Student: The target is 7,8-dihydroneopterin aldolase from Gammaproteobacteria.

Target sequence: MDKLQIAGLRVSAVIGVHAWERQLRQPLLIDLSLEMDATAAAASDQIDDALDYGAVARRVTELIETSSFQLIETLAESIASTVLDEFAPASITVKIDKPGAVPRAQGVSIEIKRS

Starting nanobody: QVQLQESGGGLVQPGSSLRLSCAASGFTFDDYNMHWVRQAPGKGPEWVSIIYANIDMTNYATSVKGRFSISRDNPSKTLYLQMNSLRPEDSAVYYCARDKSDFGYPSPDDDGMAYRGQGTQVTVSS

Computed backbone of the complex, before any changes:
Amino acid sequence: MDKLQIAGLRVSAVIGVHAWERQLRQPLLIDLSLEMDATAAAASDQIDDALDYGAVARRVTELIETSSFQLIETLAESIASTVLDEFAPASITVKIDKPGAVPRAQGVSIEIKRS
Amino acid sequence: QVQLQESGGGLVQPGSSLRLSCAASGFTFDDYNMHWVRQAPGKGPEWVSIIYANIDMTNYATSVKGRFSISRDNPSKTLYLQMNSLRPEDSAVYYCARDKSDFGYPSPDDDGMAYRGQGTQVTVSS
């Protein structure tokens, strides 16, 4: 299976359990890896035969920007199910990095794979 | 022992600017995210701003975004809040607060902050 990756997607979300987190949008870094078959797109050189990674990025951005989950685990699950349902890759890996969540760390992250 | 001491408040007219300071001691200042919180008479605490220790990032409550600027000077262990275009609704006691101890356990009852100082009064009126 080939992989299409959208790396370092920067999106702001309401995320976290603390009262101050409920009142603002925090930047998240999102990595997506979709297993798919690129053979048809490579053979035809036609955009219609390719997985529309622009549409995936836009849909995931919209989902994150309108969400208000407490946990990055829950957000990751929602992203995975949405991408599987609407774009039907063979699988998706979602990584969410929440910067500054732990002192002395750059952030905390969750990575999930669903198919 | 963690100590935080706010200063720089005062009585000012609407549209004025003030700069608040928070002197920190008793902990490794450089390692902690820091917050400003304010409390108007008869109201609960209102979160104002955060500055992160380990990334170059700040966040603000929507009520102050674009008017207030949080900064820190790690060598002097000092947190700042620059307040521009002050309005009467900004009148409050302003506190700096240290982010809760690392690996704090999230819960609905936890504001995510520990320790705050005595506060500094900001009054905006004509």

Tutor: Every structure and binding change here is a computational prediction, not an observation.

Student: Numbering each chain sequentially, what does H35Q/D102K/G112R do to the nanobody?

Tutor: It is predicted to impair binding severely. Originally, H35 rests against target W20, while D102 and G112 graze target P103 and H18. The variant has no reliable pose, but two new positive side chains may suit a site containing target R104 poorly.

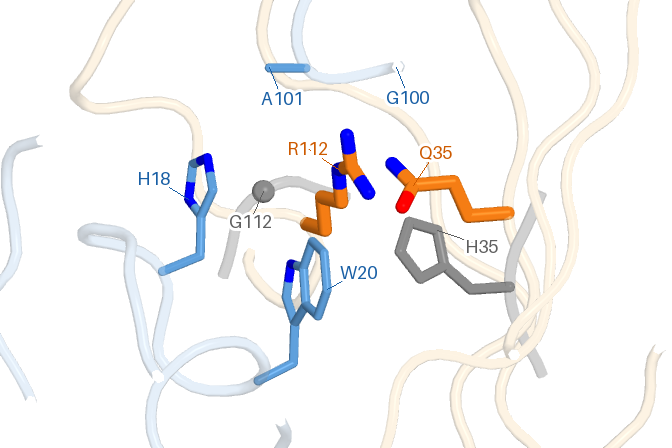
G112R and H35Q near target H18 and W20, with old side chains gray, new ones orange and target residues blue. Each close-up shows one of several predicted models, with close polar atoms joined by dashes; a bond that most other predictions lack is treated as absent in the text.

Student: What about Y52F/I55G/M57Q, in CDR2?

Tutor: This is inferior by the score, and its placement is uncertain. Phenylalanine lacks the hydroxyl for Y52's hydrogen bond to target Q26, glycine removes the side chain covering target P99, G100 and Q106, and glutamine is more polar than the methionine against target P27. Any of these could matter.

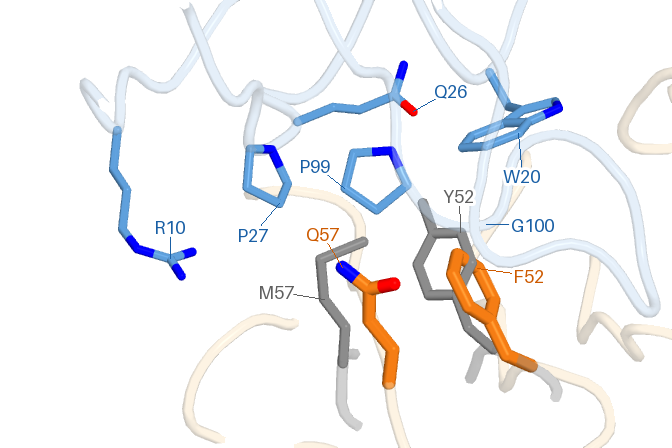
Y52F and M57Q beside target Q26, P27 and G100.

Student: And I55L/P106I/D111N?

Tutor: The model finds it less likely to bind and cannot place it confidently. The mutations reshape I55, against target P99, and P106, against target V17, and neutralize the peripheral D111. Keeping the first two hydrophobic may not preserve their fit.

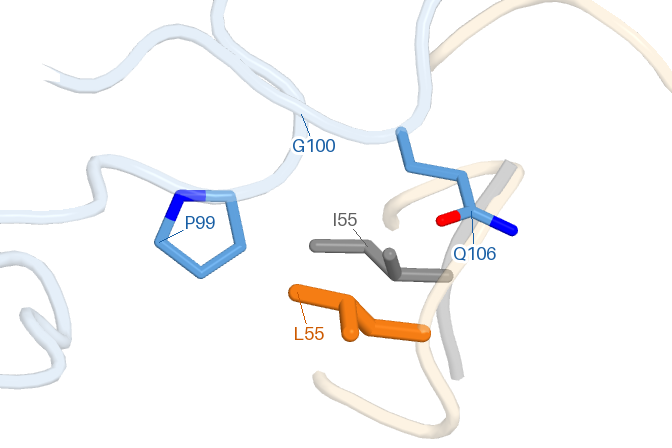
I55L among target P99, G100 and Q106.

Student: How does N33D/D102T/F103I fare?

Tutor: It is far inferior by the score. N33 originally hydrogen-bonds to the backbone of target G100, D102 skims target P103, and F103 lies against target V102. Aspartate cannot donate a hydrogen bond as asparagine does, though without a dependable pose that explanation is tentative.

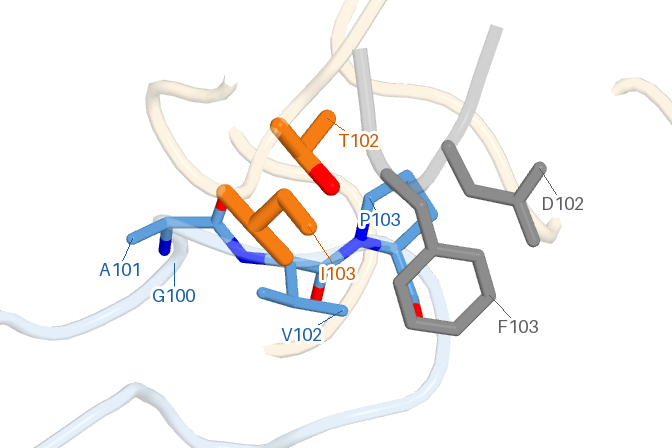
D102T and F103I near target V102 and P103, with the variant laid onto the earlier pose.

Student: What happens with N54Q/D111I?

Tutor: Predicted binding is about unchanged. Q54 loses asparagine's hydrogen bond to the backbone of target A105 but rests against target R104 and A105, while position 111 stays marginal. CDR3 also loses packing on target V17 and V102, so the contacts don't explain the tie.

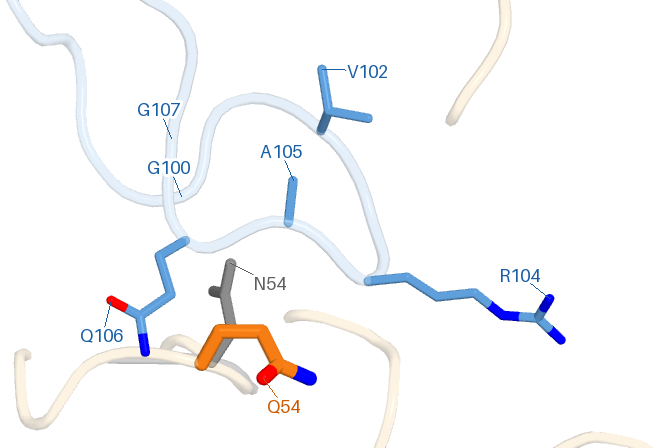
N54Q beside target R104, A105 and Q106.

Student: What does D31Y/I55T do?

Tutor: It is predicted to diminish binding, with no trustworthy pose. Tyrosine cannot keep D31's salt bridge to target R104, and threonine offers less hydrophobic surface where I55 meets target P99.

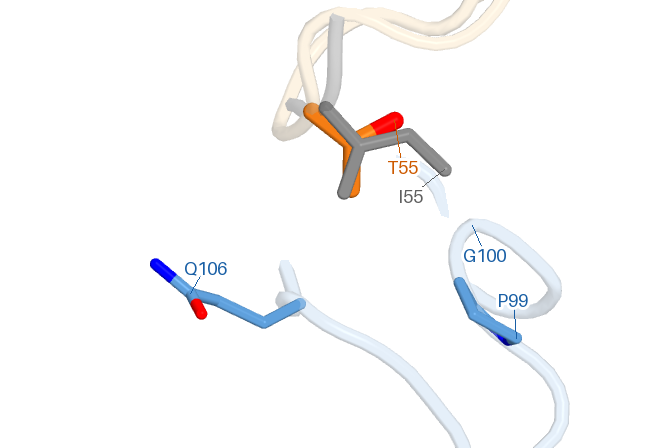
I55T near target P99, G100 and Q106.

Student: And Y52F/S107I/G112L?

Tutor: By the model, it is less likely to bind. Y52 again loses its means of bonding to target Q26, while bulkier residues replace two that only brush target V17 and H18. Crowding is possible, but the geometry is uncertain.

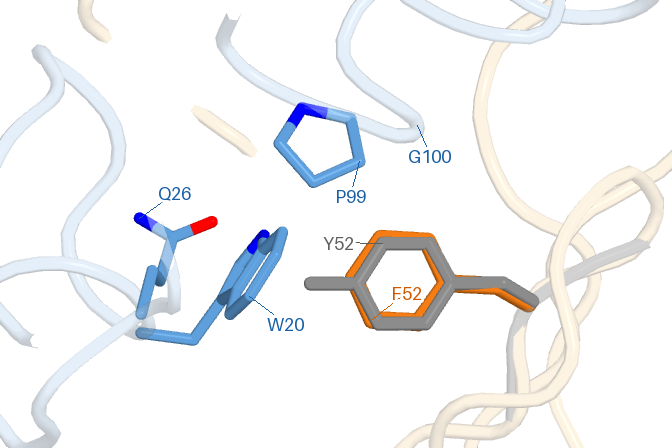
Y52F with target W20, Q26 and G100.

Student: How about Y52R/D102P?

Tutor: That pair is inferior by the score. A flexible cation replaces the tyrosine touching target Q26 and G100, and proline stiffens CDR3 near target P103. No convincing pose emerges, and this trial cannot separate the two effects.

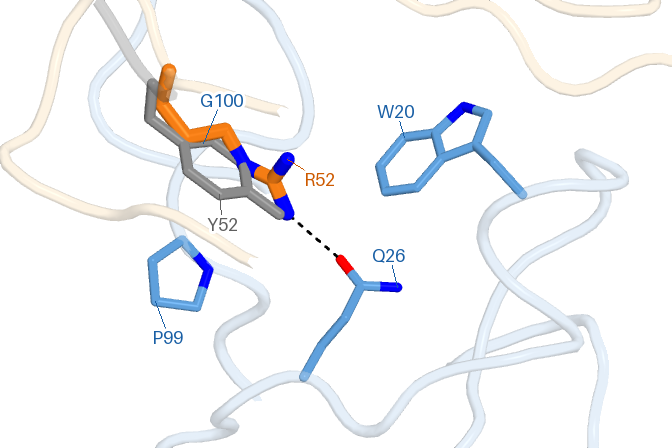
Y52R near target W20, Q26 and G100.

Student: What comes of D31W/S107L?

Tutor: The score is essentially level, so the starting design remains the running best. W31 still lies against target R104 without the salt bridge, and L107 only skims target V17 and H18. Elsewhere, N33 and A53 gain packing on target P103, and D102 gains a backbone hydrogen bond with target R104, perhaps compensating.

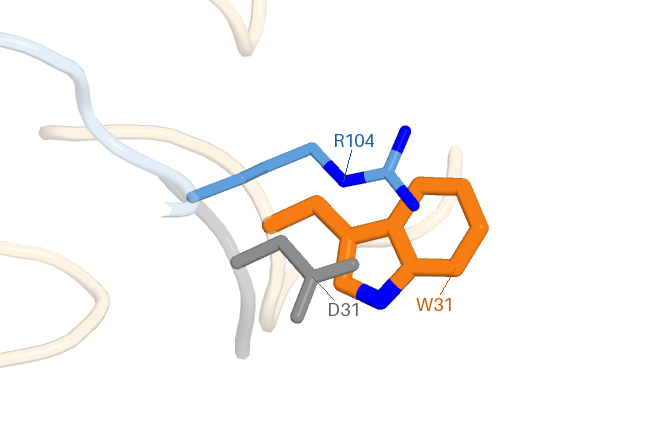
D31W beside target R104.

Student: What about D99E/D102P/P106Y, in CDR3?

Tutor: It is predicted to improve binding and becomes the running best. D99 has no steady contact, whereas the longer E99 just reaches target W20 and P103. P102 packs against target R104, and their backbones hydrogen-bond. Y106 keeps the contact with target V17 and adds target L71, while binder F103 shifts from target V102 to R104. Proline may hold the loop in a suitable shape, but D102P also appears in the losing pair with Y52R, and no mutation is isolated.

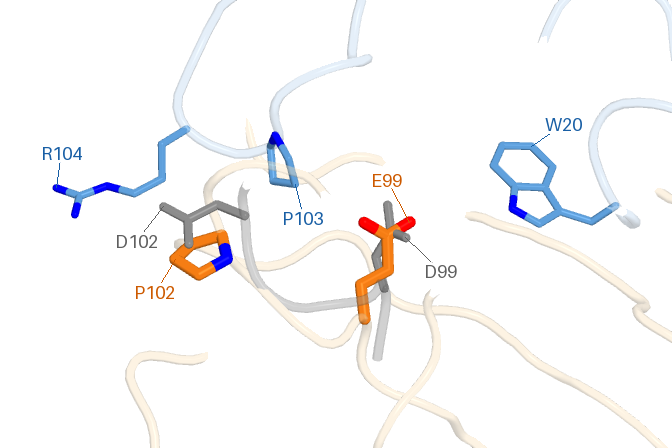
D102P and D99E with target W20, P103 and R104.

Student: On that background, what does N33H/M57Y/Y105D do?

Tutor: It makes little predicted difference and is not kept. H33 retains packing on target P103 and adds a hydrogen bond to the backbone of target G100. Y57 keeps target P27 but loses P99. D105 retains a backbone bond to target H18 and also packs there. Gains and losses may cancel.

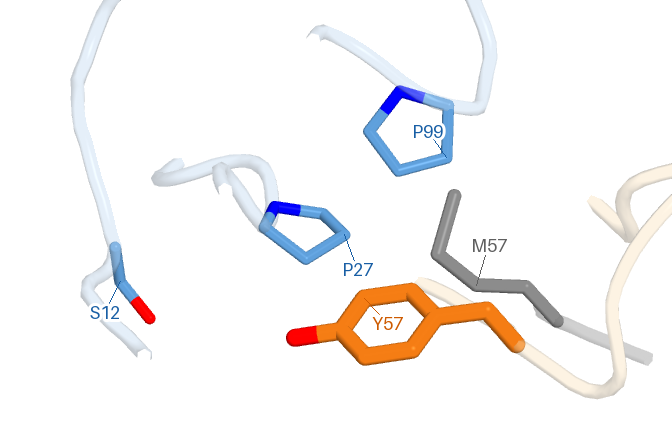
M57Y near target P27 and P99.

Student: And N33H/H35M/F103Y?

Tutor: This is predicted to boost binding greatly, and all three mutations carry forward. H33 again bonds to the backbone of target G100, M35 takes over histidine's contact with target W20, and Y103 adds a hydrogen bond to its packing on target R104. Framework W47 also gains contacts with target A19 and Q23. Flexible, nonpolar methionine may fit the tryptophan better, though the credit belongs to the combination.

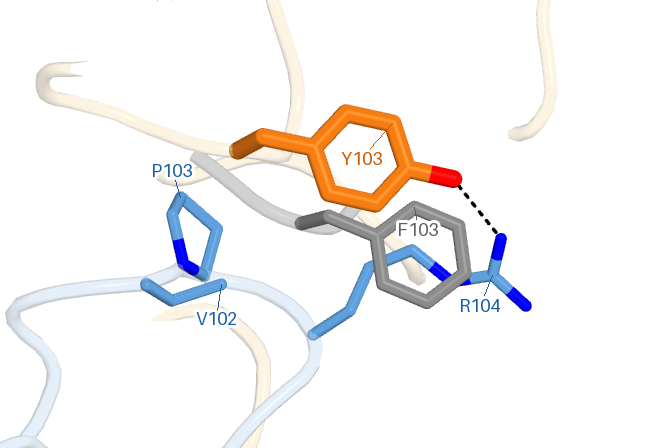
F103Y beside target V102, P103 and R104.

Student: What follows from H33N/M35H/Y105D?

Tutor: It is inferior to the running best by the score. N33 loses the bond to target G100, and binder W47 loses its added contacts, although H35 still meets target W20 and D105 packs against target H18. With Y103 still present, this suggests that H33, M35 or both contribute, but Y105D clouds the comparison.

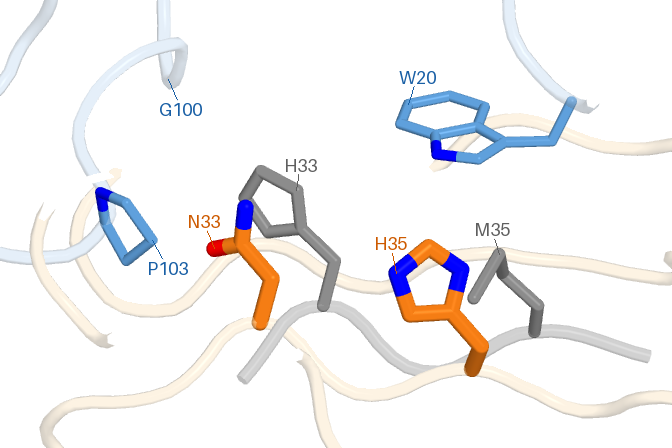
H33N and M35H near target W20, G100 and P103.

Student: How does Y52R/M57F/Y105F do?

Tutor: It is much less likely to bind, by the model, and cannot be placed reliably. In the running best, Y52 lies against target W20 and G100, M57 against target P27 and P99, and Y105's backbone bonds to target H18. Arginine may be ill suited to that largely nonpolar patch, although either phenylalanine could also hurt.

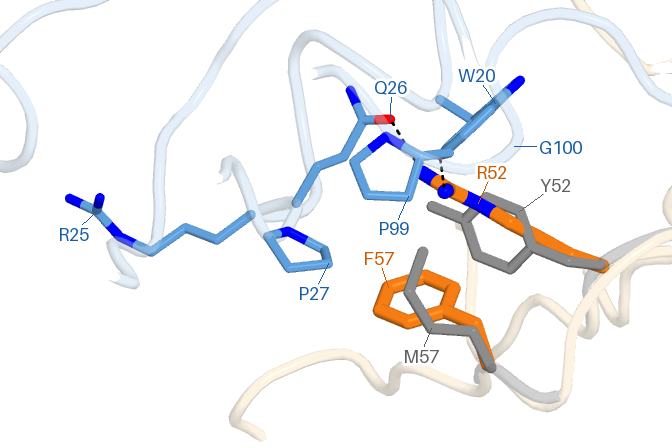
Y52R and M57F among target W20, Q26, P27 and P99.

Student: What about M57Y/Y105D?

Tutor: The pair is superior by the score and joins the running best. Y57 keeps target P27 but gives up P99, and D105 now only brushes target H18, losing the backbone bond. Binder H33 gains packing on target W20, Y52 gains target P27, and N54's hydrogen bond moves from the backbone of target P103 to P99. These exchanges don't clearly explain the gain. The same pair is neutral alongside N33H earlier, so background seems to matter.

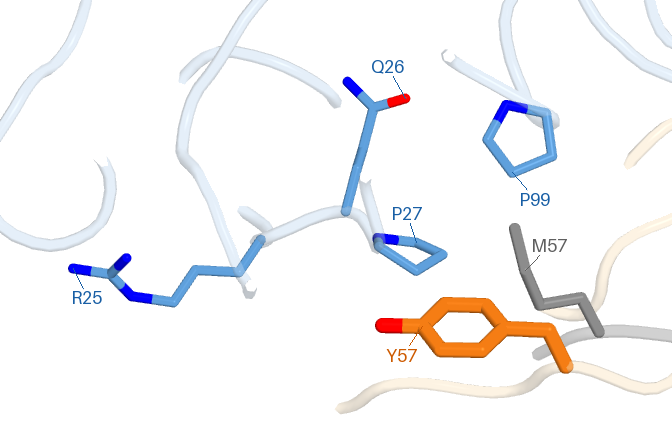
M57Y beside target R25, Q26, P27 and P99.

Student: And I55V/Y57L/Y103N?

Tutor: Predicted binding holds about steady, so the running best stays. V55 contacts target Q106 instead of P99, while L57 reaches both target P27 and P99, possibly compensating. N103 keeps a hydrogen bond to target R104 without the ring's packing.

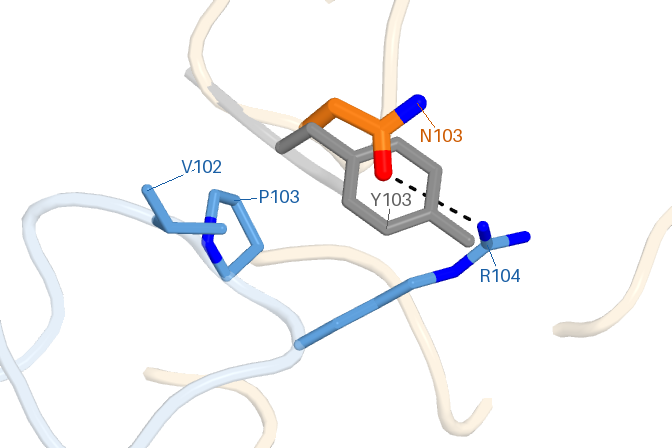
Y103N near target V102, P103 and R104.

Student: Which design is best overall?

Tutor: The one carrying N33H/H35M/M57Y/D99E/D102P/F103Y/Y105D/P106Y, which is far superior to the start by the score and has a confidently modelled interface.

Its sequence: QVQLQESGGGLVQPGSSLRLSCAASGFTFDDYHMMWVRQAPGKGPEWVSIIYANIDYTNYATSVKGRFSISRDNPSKTLYLQMNSLRPEDSAVYYCAREKSPYGDYSPDDDGMAYRGQGTQVTVSS

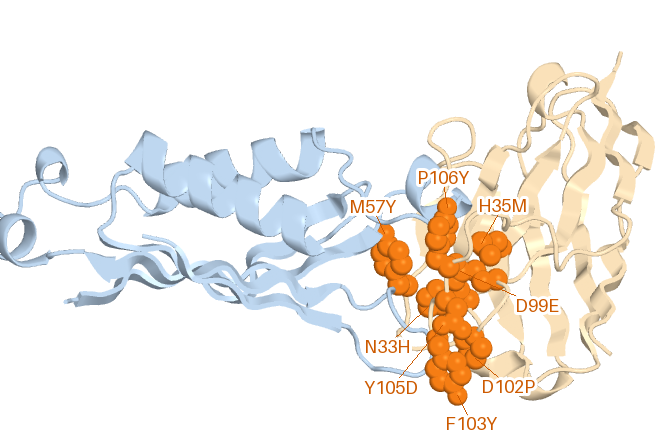
The final complex, with the target pale blue, the binder pale orange and side chains that differ from the start as orange spheres.

Student: What does this target want from a binder?

Tutor: The predictions favor surrounding target W20 with aromatic and nonpolar side chains, here H33, M35, W47, I50 and Y52, with E99 hydrogen-bonding to target H18 and W20. At target R104, they favor P102's packing and backbone bond plus a hydrogen-bonding residue at binder 103; D31's salt bridge appears replaceable. Binder H33 and N54 supply hydrogen bonds to the backbone of that same target loop. Hydrophobic surface at binder 55, 57 and 106 suits target P99, P27 and V17.

They argue against replacing binder Y52, putting glycine or threonine at 55, or adding positive charge at 102 and 112, though each warning comes from mutations made in combination.